A proline sits within a valine-rich strand of the target, a ribosomal subunit interface protein from Bacteroidota, and the starting nanobody laid its CDR3 along that strand. All structures and binding outcomes described here were predicted by computation, and none was measured.

Target sequence: MPETKFHIELSIKTTHDFECYGKFMLGCIRKFANSLFQKMKGNKKVDDQTILKLEFVETRNDLPVNVQVISCSLEQLAENCRTVTKEIFKFYNLEKS

Starting nanobody: QVQLQESGGGLVQPGGSLRLSCAASGRIDSNSKMSWFRQAPGKEREFVATAGYSDRSTFYADSVQGRFTVSRDNAKNTVYLQMNSLKPEDTAVYYCAIYTRLGEGIYRFYWGQGTQVTVSS

This is the structural model for those sequences.
Amino acid sequence: MPETKFHIELSIKTTHDFECYGKFMLGCIRKFANSLFQKMKGNKKVDDQTILKLEFVETRNDLPVNVQVISCSLEQLAENCRTVTKEIFKFYNLEKS
Amino acid sequence: QVQLQESGGGLVQPGGSLRLSCAASGRIDSNSKMSWFRQAPGKEREFVATAGYSDRSTFYADSVQGRFTVSRDNAKNTVYLQMNSLKPEDTAVYYCAIYTRLGEGIYRFYWGQGTQVTVSS
Repeated sequence: MPETKFHIELSIKTTHDFECYGKFMLGCIRKFANSLFQKMKGNKKVDDQTILKLEFVETRNDLPVNVQVISCSLEQLAENCRTVTKEIFKFYNLEKS
Repeated sequence: QVQLQESGGGLVQPGGSLRLSCAASGRIDSNSKMSWFRQAPGKEREFVATAGYSDRSTFYADSVQGRFTVSRDNAKNTVYLQMNSLKPEDTAVYYCAIYTRLGEGIYRFYWGQGTQVTVSS
């Protein structure tokens, strides 16, 4: 059976390309993962000026099959990281139990 | 859905050449990109090359630039990877992938099963 999982990757533009510097594993529950990503602040338009991006990745057997990308500012990144942490704690400790 | 079948892998000496093929079944959007990735044992999957509809849409990883050539036969829904001047570090399972931009910032991927390439004396 294919194992479906979700994560959010943080990537930062270096001299040549984007490199991944952070990852939030979201588990296997689509409704939660989708709801959480919808709360991320950012811009769906990603272009040559983009320095920070978040990628919401659905994997099946560790291969990416669906990816959604947004760009964000440093301030939005800080807020997004706080939101991700709070929502993971809330869901896995208060609602899923 | 889209199914991908790679072929053409094998054992080759350093400096040798191989040509990989990936045939896609099912419906392929004209805006889809056909790509090659590879994964060596114990390492993460890495990008190798992408074939778009035109040469301007073709991209290579730095590690293979000038040695590998990707091409696409749209009539056969097939992408090829010509690998020349092969080195032991090219040893990996090579995967064909198709990805399509479904909207702004939204992408879908399909993967083949992989074909083994081994470069060894």

Numbering runs sequentially along each chain and follows no antibody scheme. The binder's G105, Y107 and F109 made backbone hydrogen bonds to the target's V69, V67 and V65, respectively, as neighboring strands do in a sheet. From the binder's framework, W111 covered the proline, P64, and joined R45 against target L63.

## Design 1: S54G and F109W

S54G changed a CDR2 residue with no lasting target contact, while F109W enlarged a ring lying against target V65 and V67. The pair came out ahead in the prediction and became the baseline. W109 kept the backbone bond and rested on P64 and V65, while G54 made no steady contact. Binder Y99 gained contact with target V67, binder R108 met V65 and neared R60, and binder I106 left Q68. The larger ring plausibly improved packing, though this design did not separate the replacements.

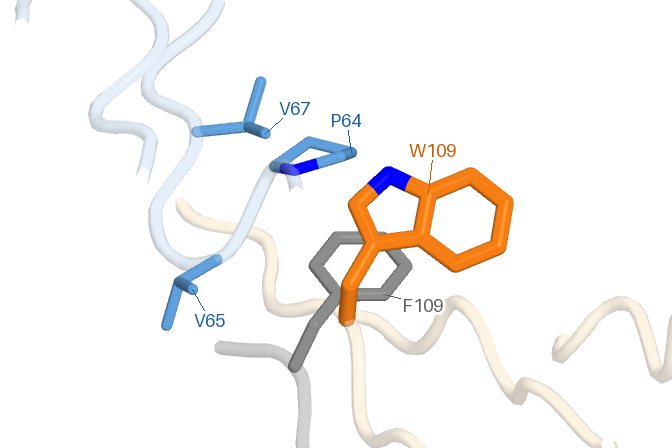
F109W beside target P64, V65 and V67, with the old side chain gray, the new one orange and target residues blue. Here and below, any dashes link polar atoms that lie close in one sampled model; the text counts only contacts that most of the models share.

## Design 2: G105V and I106M

G105V replaced the glycine bonded to target V69, and I106M a residue that only grazed V67. Together they were computed to be strongly unfavorable. No reliable pose emerged, perhaps because a branched side chain at 105 disturbed the strand pairing, although the methionine may have contributed.

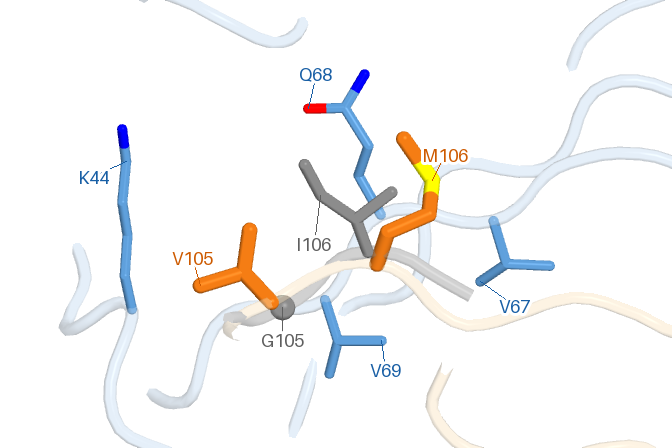
G105V and I106M with target K44, V67, Q68 and V69.

## Design 3: I106L

I106L moved the branch point of the side chain grazing target V67. It came out level in the prediction and was not kept. Leucine merely brushed V67 and Q68, suggesting that neither isomer supplied much packing.

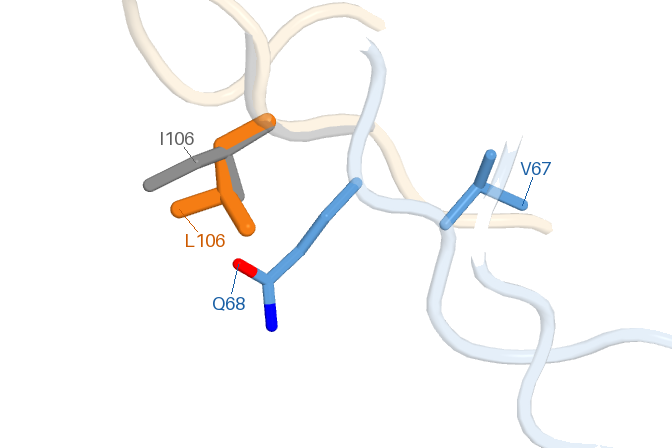
I106L near target V67 and Q68.

## Design 4: R56I and R108D

R56I removed a CDR2 arginine without a steady partner. R108D reversed the charge of one that touched target V65, hydrogen-bonded to N66 and lay near the similarly charged R60. The design came out far behind in the prediction and could not be placed confidently. Aspartate might complement R60, but it probably lacked the reach for arginine's other contacts. The effect of R56I was not isolated.

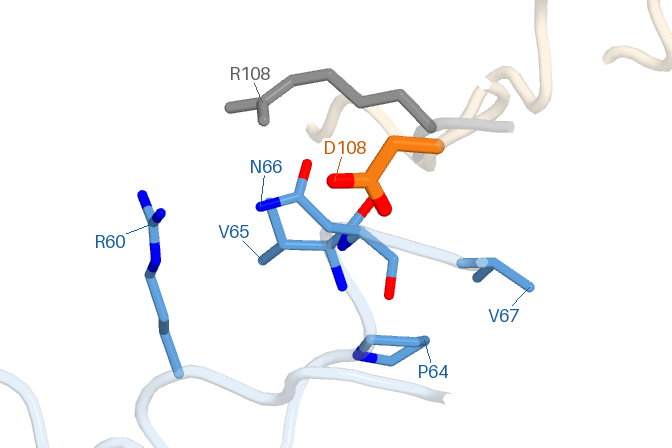
R108D laid onto the baseline pose, with target R60, V65 and N66 among its neighbors.

## Design 5: Y107R

Y107R replaced the tyrosine that paired with the backbone of target V67 and leaned on V69. This was computed to be highly unfavorable, leaving no dependable pose. A flexible, charged side chain presumably covered the nonpolar valine less well than a ring.

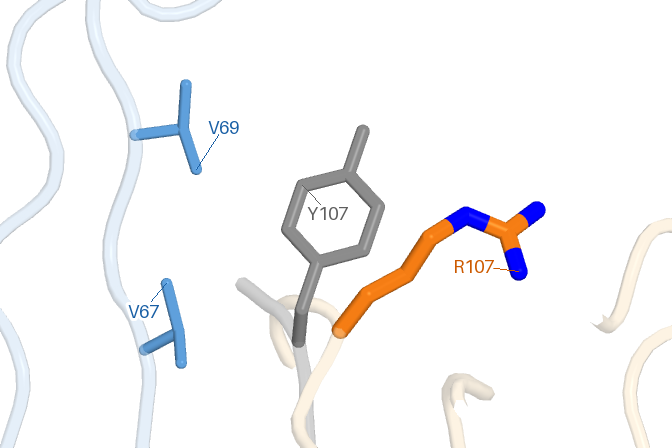
Y107R laid onto the baseline pose beside target V67 and V69.

## Design 6: G105T

G105T alone added a side chain where the binder's backbone bonded to target V69. In the prediction it fell far behind, and the complex was poorly defined. Glycine may be needed here for its small size or for backbone angles that threonine resists.

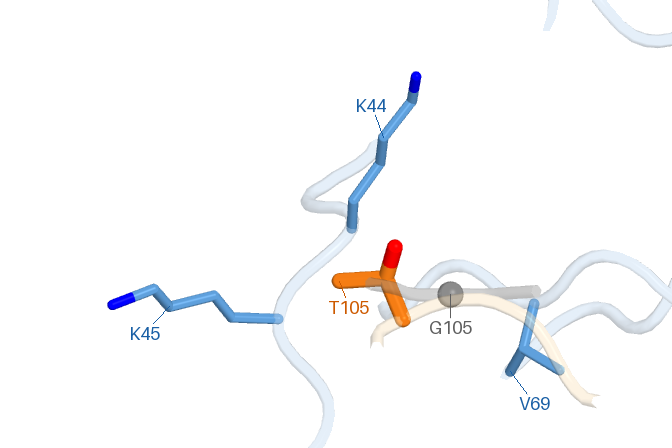
G105T with target K44, K45 and V69.

## Design 7: E104Y and W109L

E104Y replaced a glutamate lying against target K44 and K45, and W109L removed the indole over P64 and V65. The combination was computed to be very unfavorable. Without a trustworthy pose the cause was uncertain, though leucine offers less surface to cover the proline.

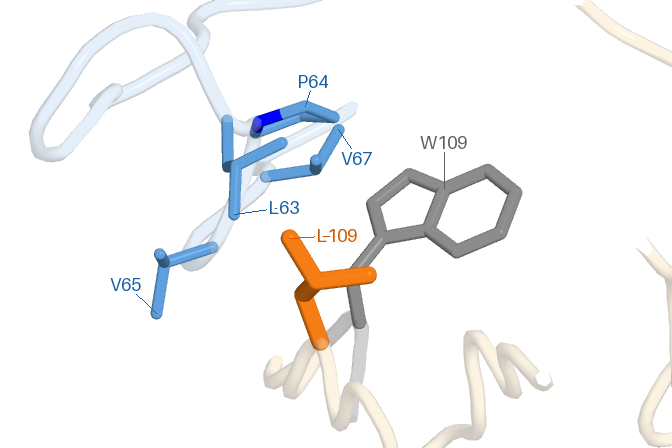
W109L laid onto the baseline pose near target L63, P64, V65 and V67.

## Design 8: E104S

E104S shortened and neutralized the side chain against target K44 and K45. The replacement was computed to be about neutral, and the baseline kept glutamate. Serine scarcely reached either lysine, so that contact apparently mattered little, as is common for exposed charges.

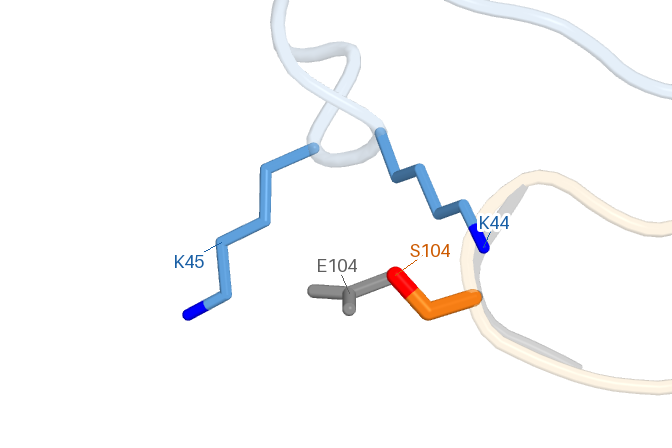
E104S beside target K44 and K45.

## Design 9: E104H and G105S

E104H changed the same glutamate by the target's lysines, and G105S the glycine paired with V69. This design came out behind in the prediction. S105 preserved the backbone bond and touched target K44, H104 had no steady partner, and binder R108 no longer lay near target R60. Serine could evidently fit, but perhaps with strain, and histidine may also have carried a cost.

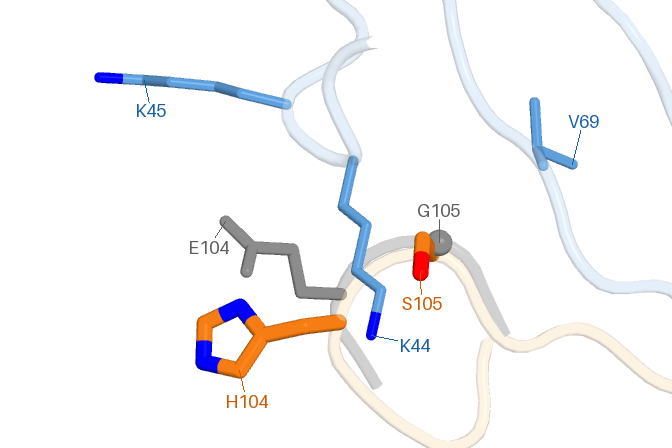
E104H and G105S with target K44, K45 and V69.

## Design 10: E104D and G105A

E104D shortened the acid against target K44 and K45, while G105A added a methyl group opposite V69. The pair was computed to be strongly unfavorable, with no settled pose. Since position 104 had tolerated serine, alanine was the likelier cause, though the contacts did not explain why the S105 design suffered less.

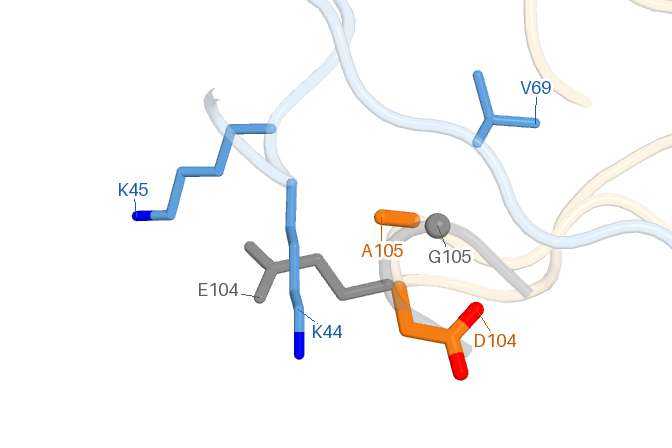
E104D and G105A near target K44, K45 and V69.

## Design 11: E104S and W109F

E104S again trimmed the residue by the target's lysines, now with W109F shrinking the ring over P64 and V65. The design came out far behind in the prediction and lacked a reliable pose. Because E104S alone had been neutral, this pointed to the loss of tryptophan. The starting nanobody had docked with phenylalanine, however, so the replacements may have compounded each other.

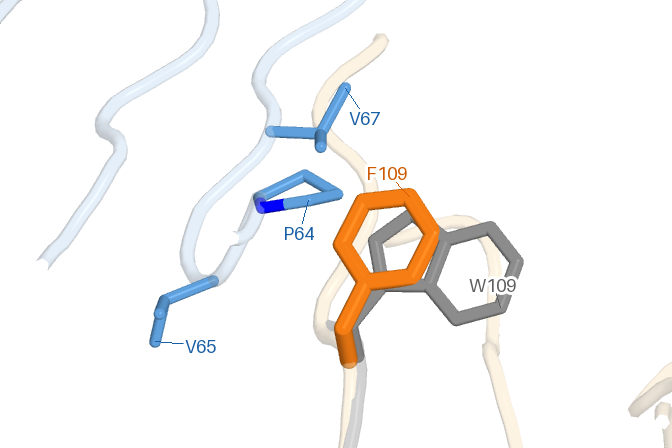
W109F laid onto the baseline pose with target P64, V65 and V67.

## Design 12: W109I

W109I put a branched aliphatic residue in place of the indole on target P64 and V65. It was computed to be highly unfavorable. Isoleucine kept both contacts and the backbone bond, but the surroundings reverted: binder Y99 left target V67, binder R108 withdrew from V65 and R60, and binder I106 regained Q68. Tryptophan's bulk seemed to help organize its neighbors.

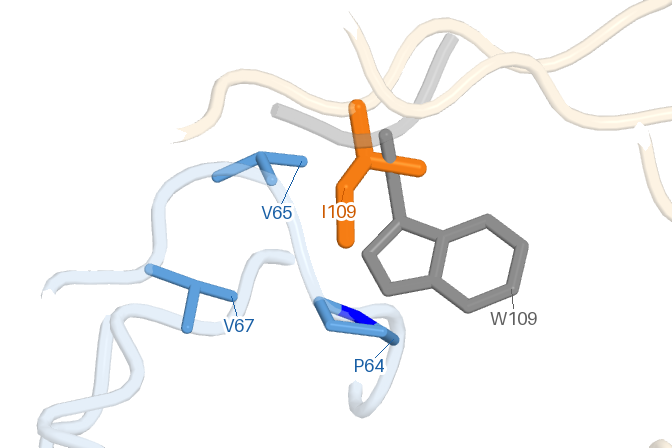
W109I beside target P64, V65 and V67.

## Design 13: T58A

T58A trimmed a CDR2 residue with no steady target contact. It came out ahead in the prediction and joined S54G and F109W in the baseline. Alanine made no lasting contact either, but binder Y53 gained a hydrogen bond to target D17, and binder R56 one to the backbone of target H16. The effect was probably indirect, letting CDR2 settle against this target loop.

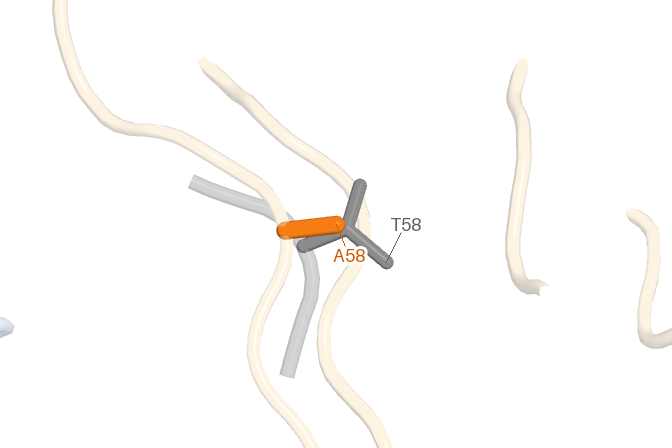
T58A, with no target residue close enough to be drawn.

## Design 14: K33T

K33T replaced the CDR1 lysine that formed a salt bridge with target D17. Against the new baseline, it was computed to be very unfavorable, and no convincing pose remained. Threonine has neither lysine's charge nor its length, so the missing bridge was the likely cause.

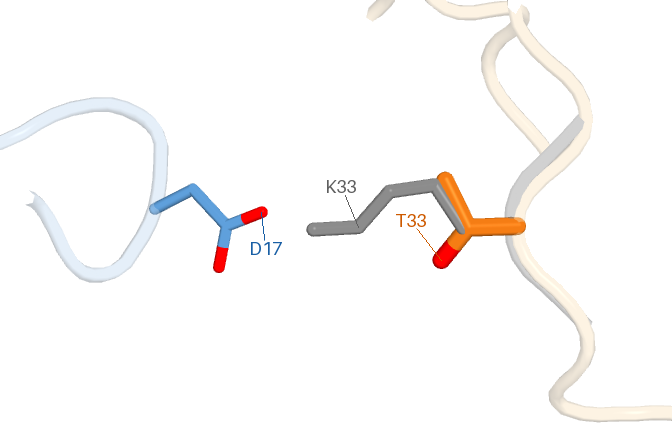
K33T laid onto the baseline pose beside target D17.

## Design 15: W109L

W109L, this time alone, replaced the ring covering target P64 and V65. It came out far behind in the prediction. Leucine retained the backbone bond and touched P64, V65 and V67, but the pose shifted, and binder K33, Y53 and R56 lost their bonds to target D17 and H16. Tryptophan may therefore help set the angle at which the nanobody reaches that loop.

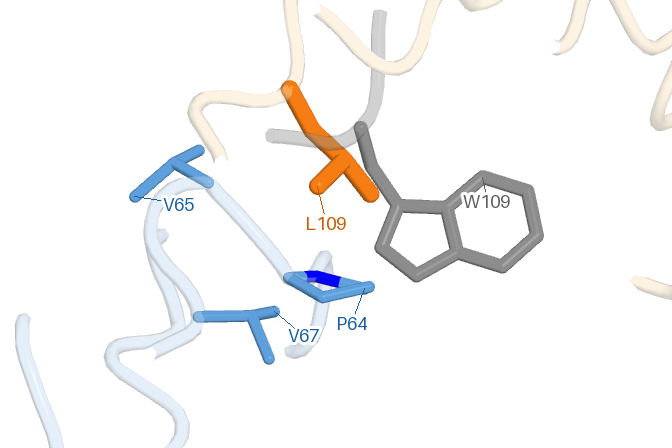
W109L with target P64, V65 and V67.

## Design 16: Y53D

Y53D replaced the CDR2 tyrosine hydrogen-bonded to target D17. The change was computed to be strongly unfavorable, and the binder's placement became uncertain. It likely exchanged a hydrogen-bond donor for repulsion between two acids.

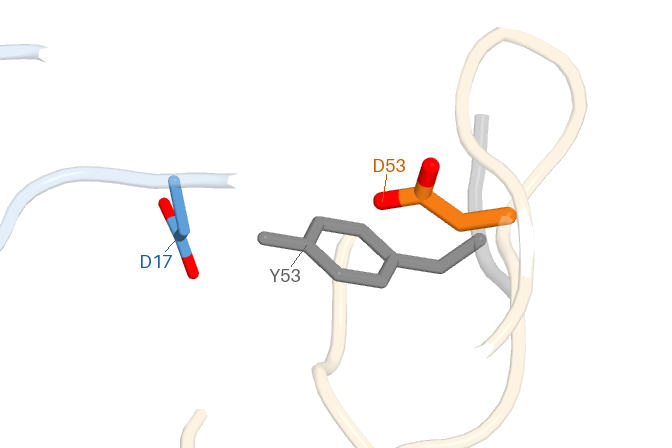
Y53D laid onto the baseline pose near target D17.

## Design 17: Y107E

Y107E put an acid where tyrosine lay on target V69 and paired with the backbone of V67. It came out far behind in the prediction, without a credible pose. With both charges disfavored here, loss of the ring's packing was the simplest explanation.

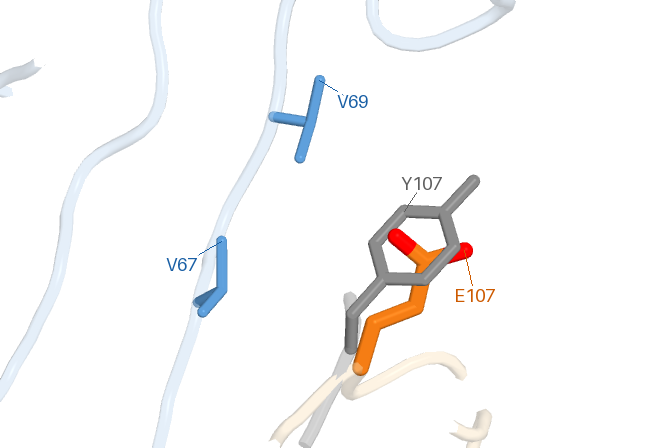
Y107E laid onto the baseline pose with target V67 and V69.

## What the predictions favor

The best overall was design 13, carrying S54G, T58A and F109W. It came out far ahead of the starting nanobody in the prediction, with a confidently modelled interface.

Final nanobody: QVQLQESGGGLVQPGGSLRLSCAASGRIDSNSKMSWFRQAPGKEREFVATAGYGDRSAFYADSVQGRFTVSRDNAKNTVYLQMNSLKPEDTAVYYCAIYTRLGEGIYRWYWGQGTQVTVSS

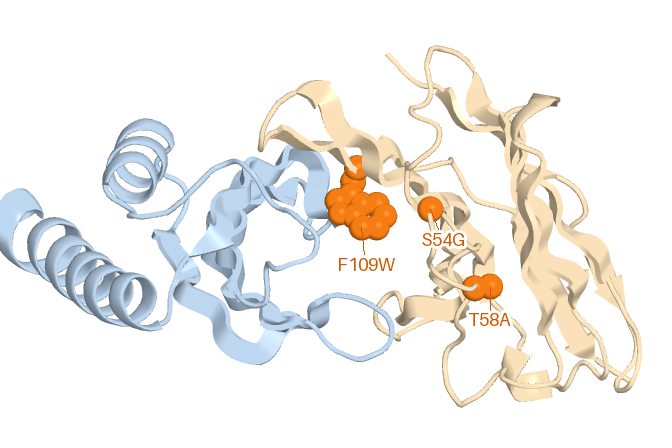
The final complex, with the target pale blue, the binder pale orange and side chains that differ from the start shown as orange spheres.

The predictions favor a CDR3 that pairs its backbone with target V65, V67 and V69, using glycine at 105, tyrosine at 107 and tryptophan at 109. Arginine appears preferable at binder position 108, though it was never replaced alone. At the target's H16 and D17 loop, they favor a positive charge at binder position 33 and a hydrogen-bonding tyrosine at 53, helped indirectly by alanine at 58.

Binder positions 104 and 106 look more forgiving, accepting serine and leucine, respectively. The changes to avoid, as predicted, are a side chain at 105, a charge at 107, a smaller hydrophobic residue at 109, and a lost lysine or added acid facing target D17.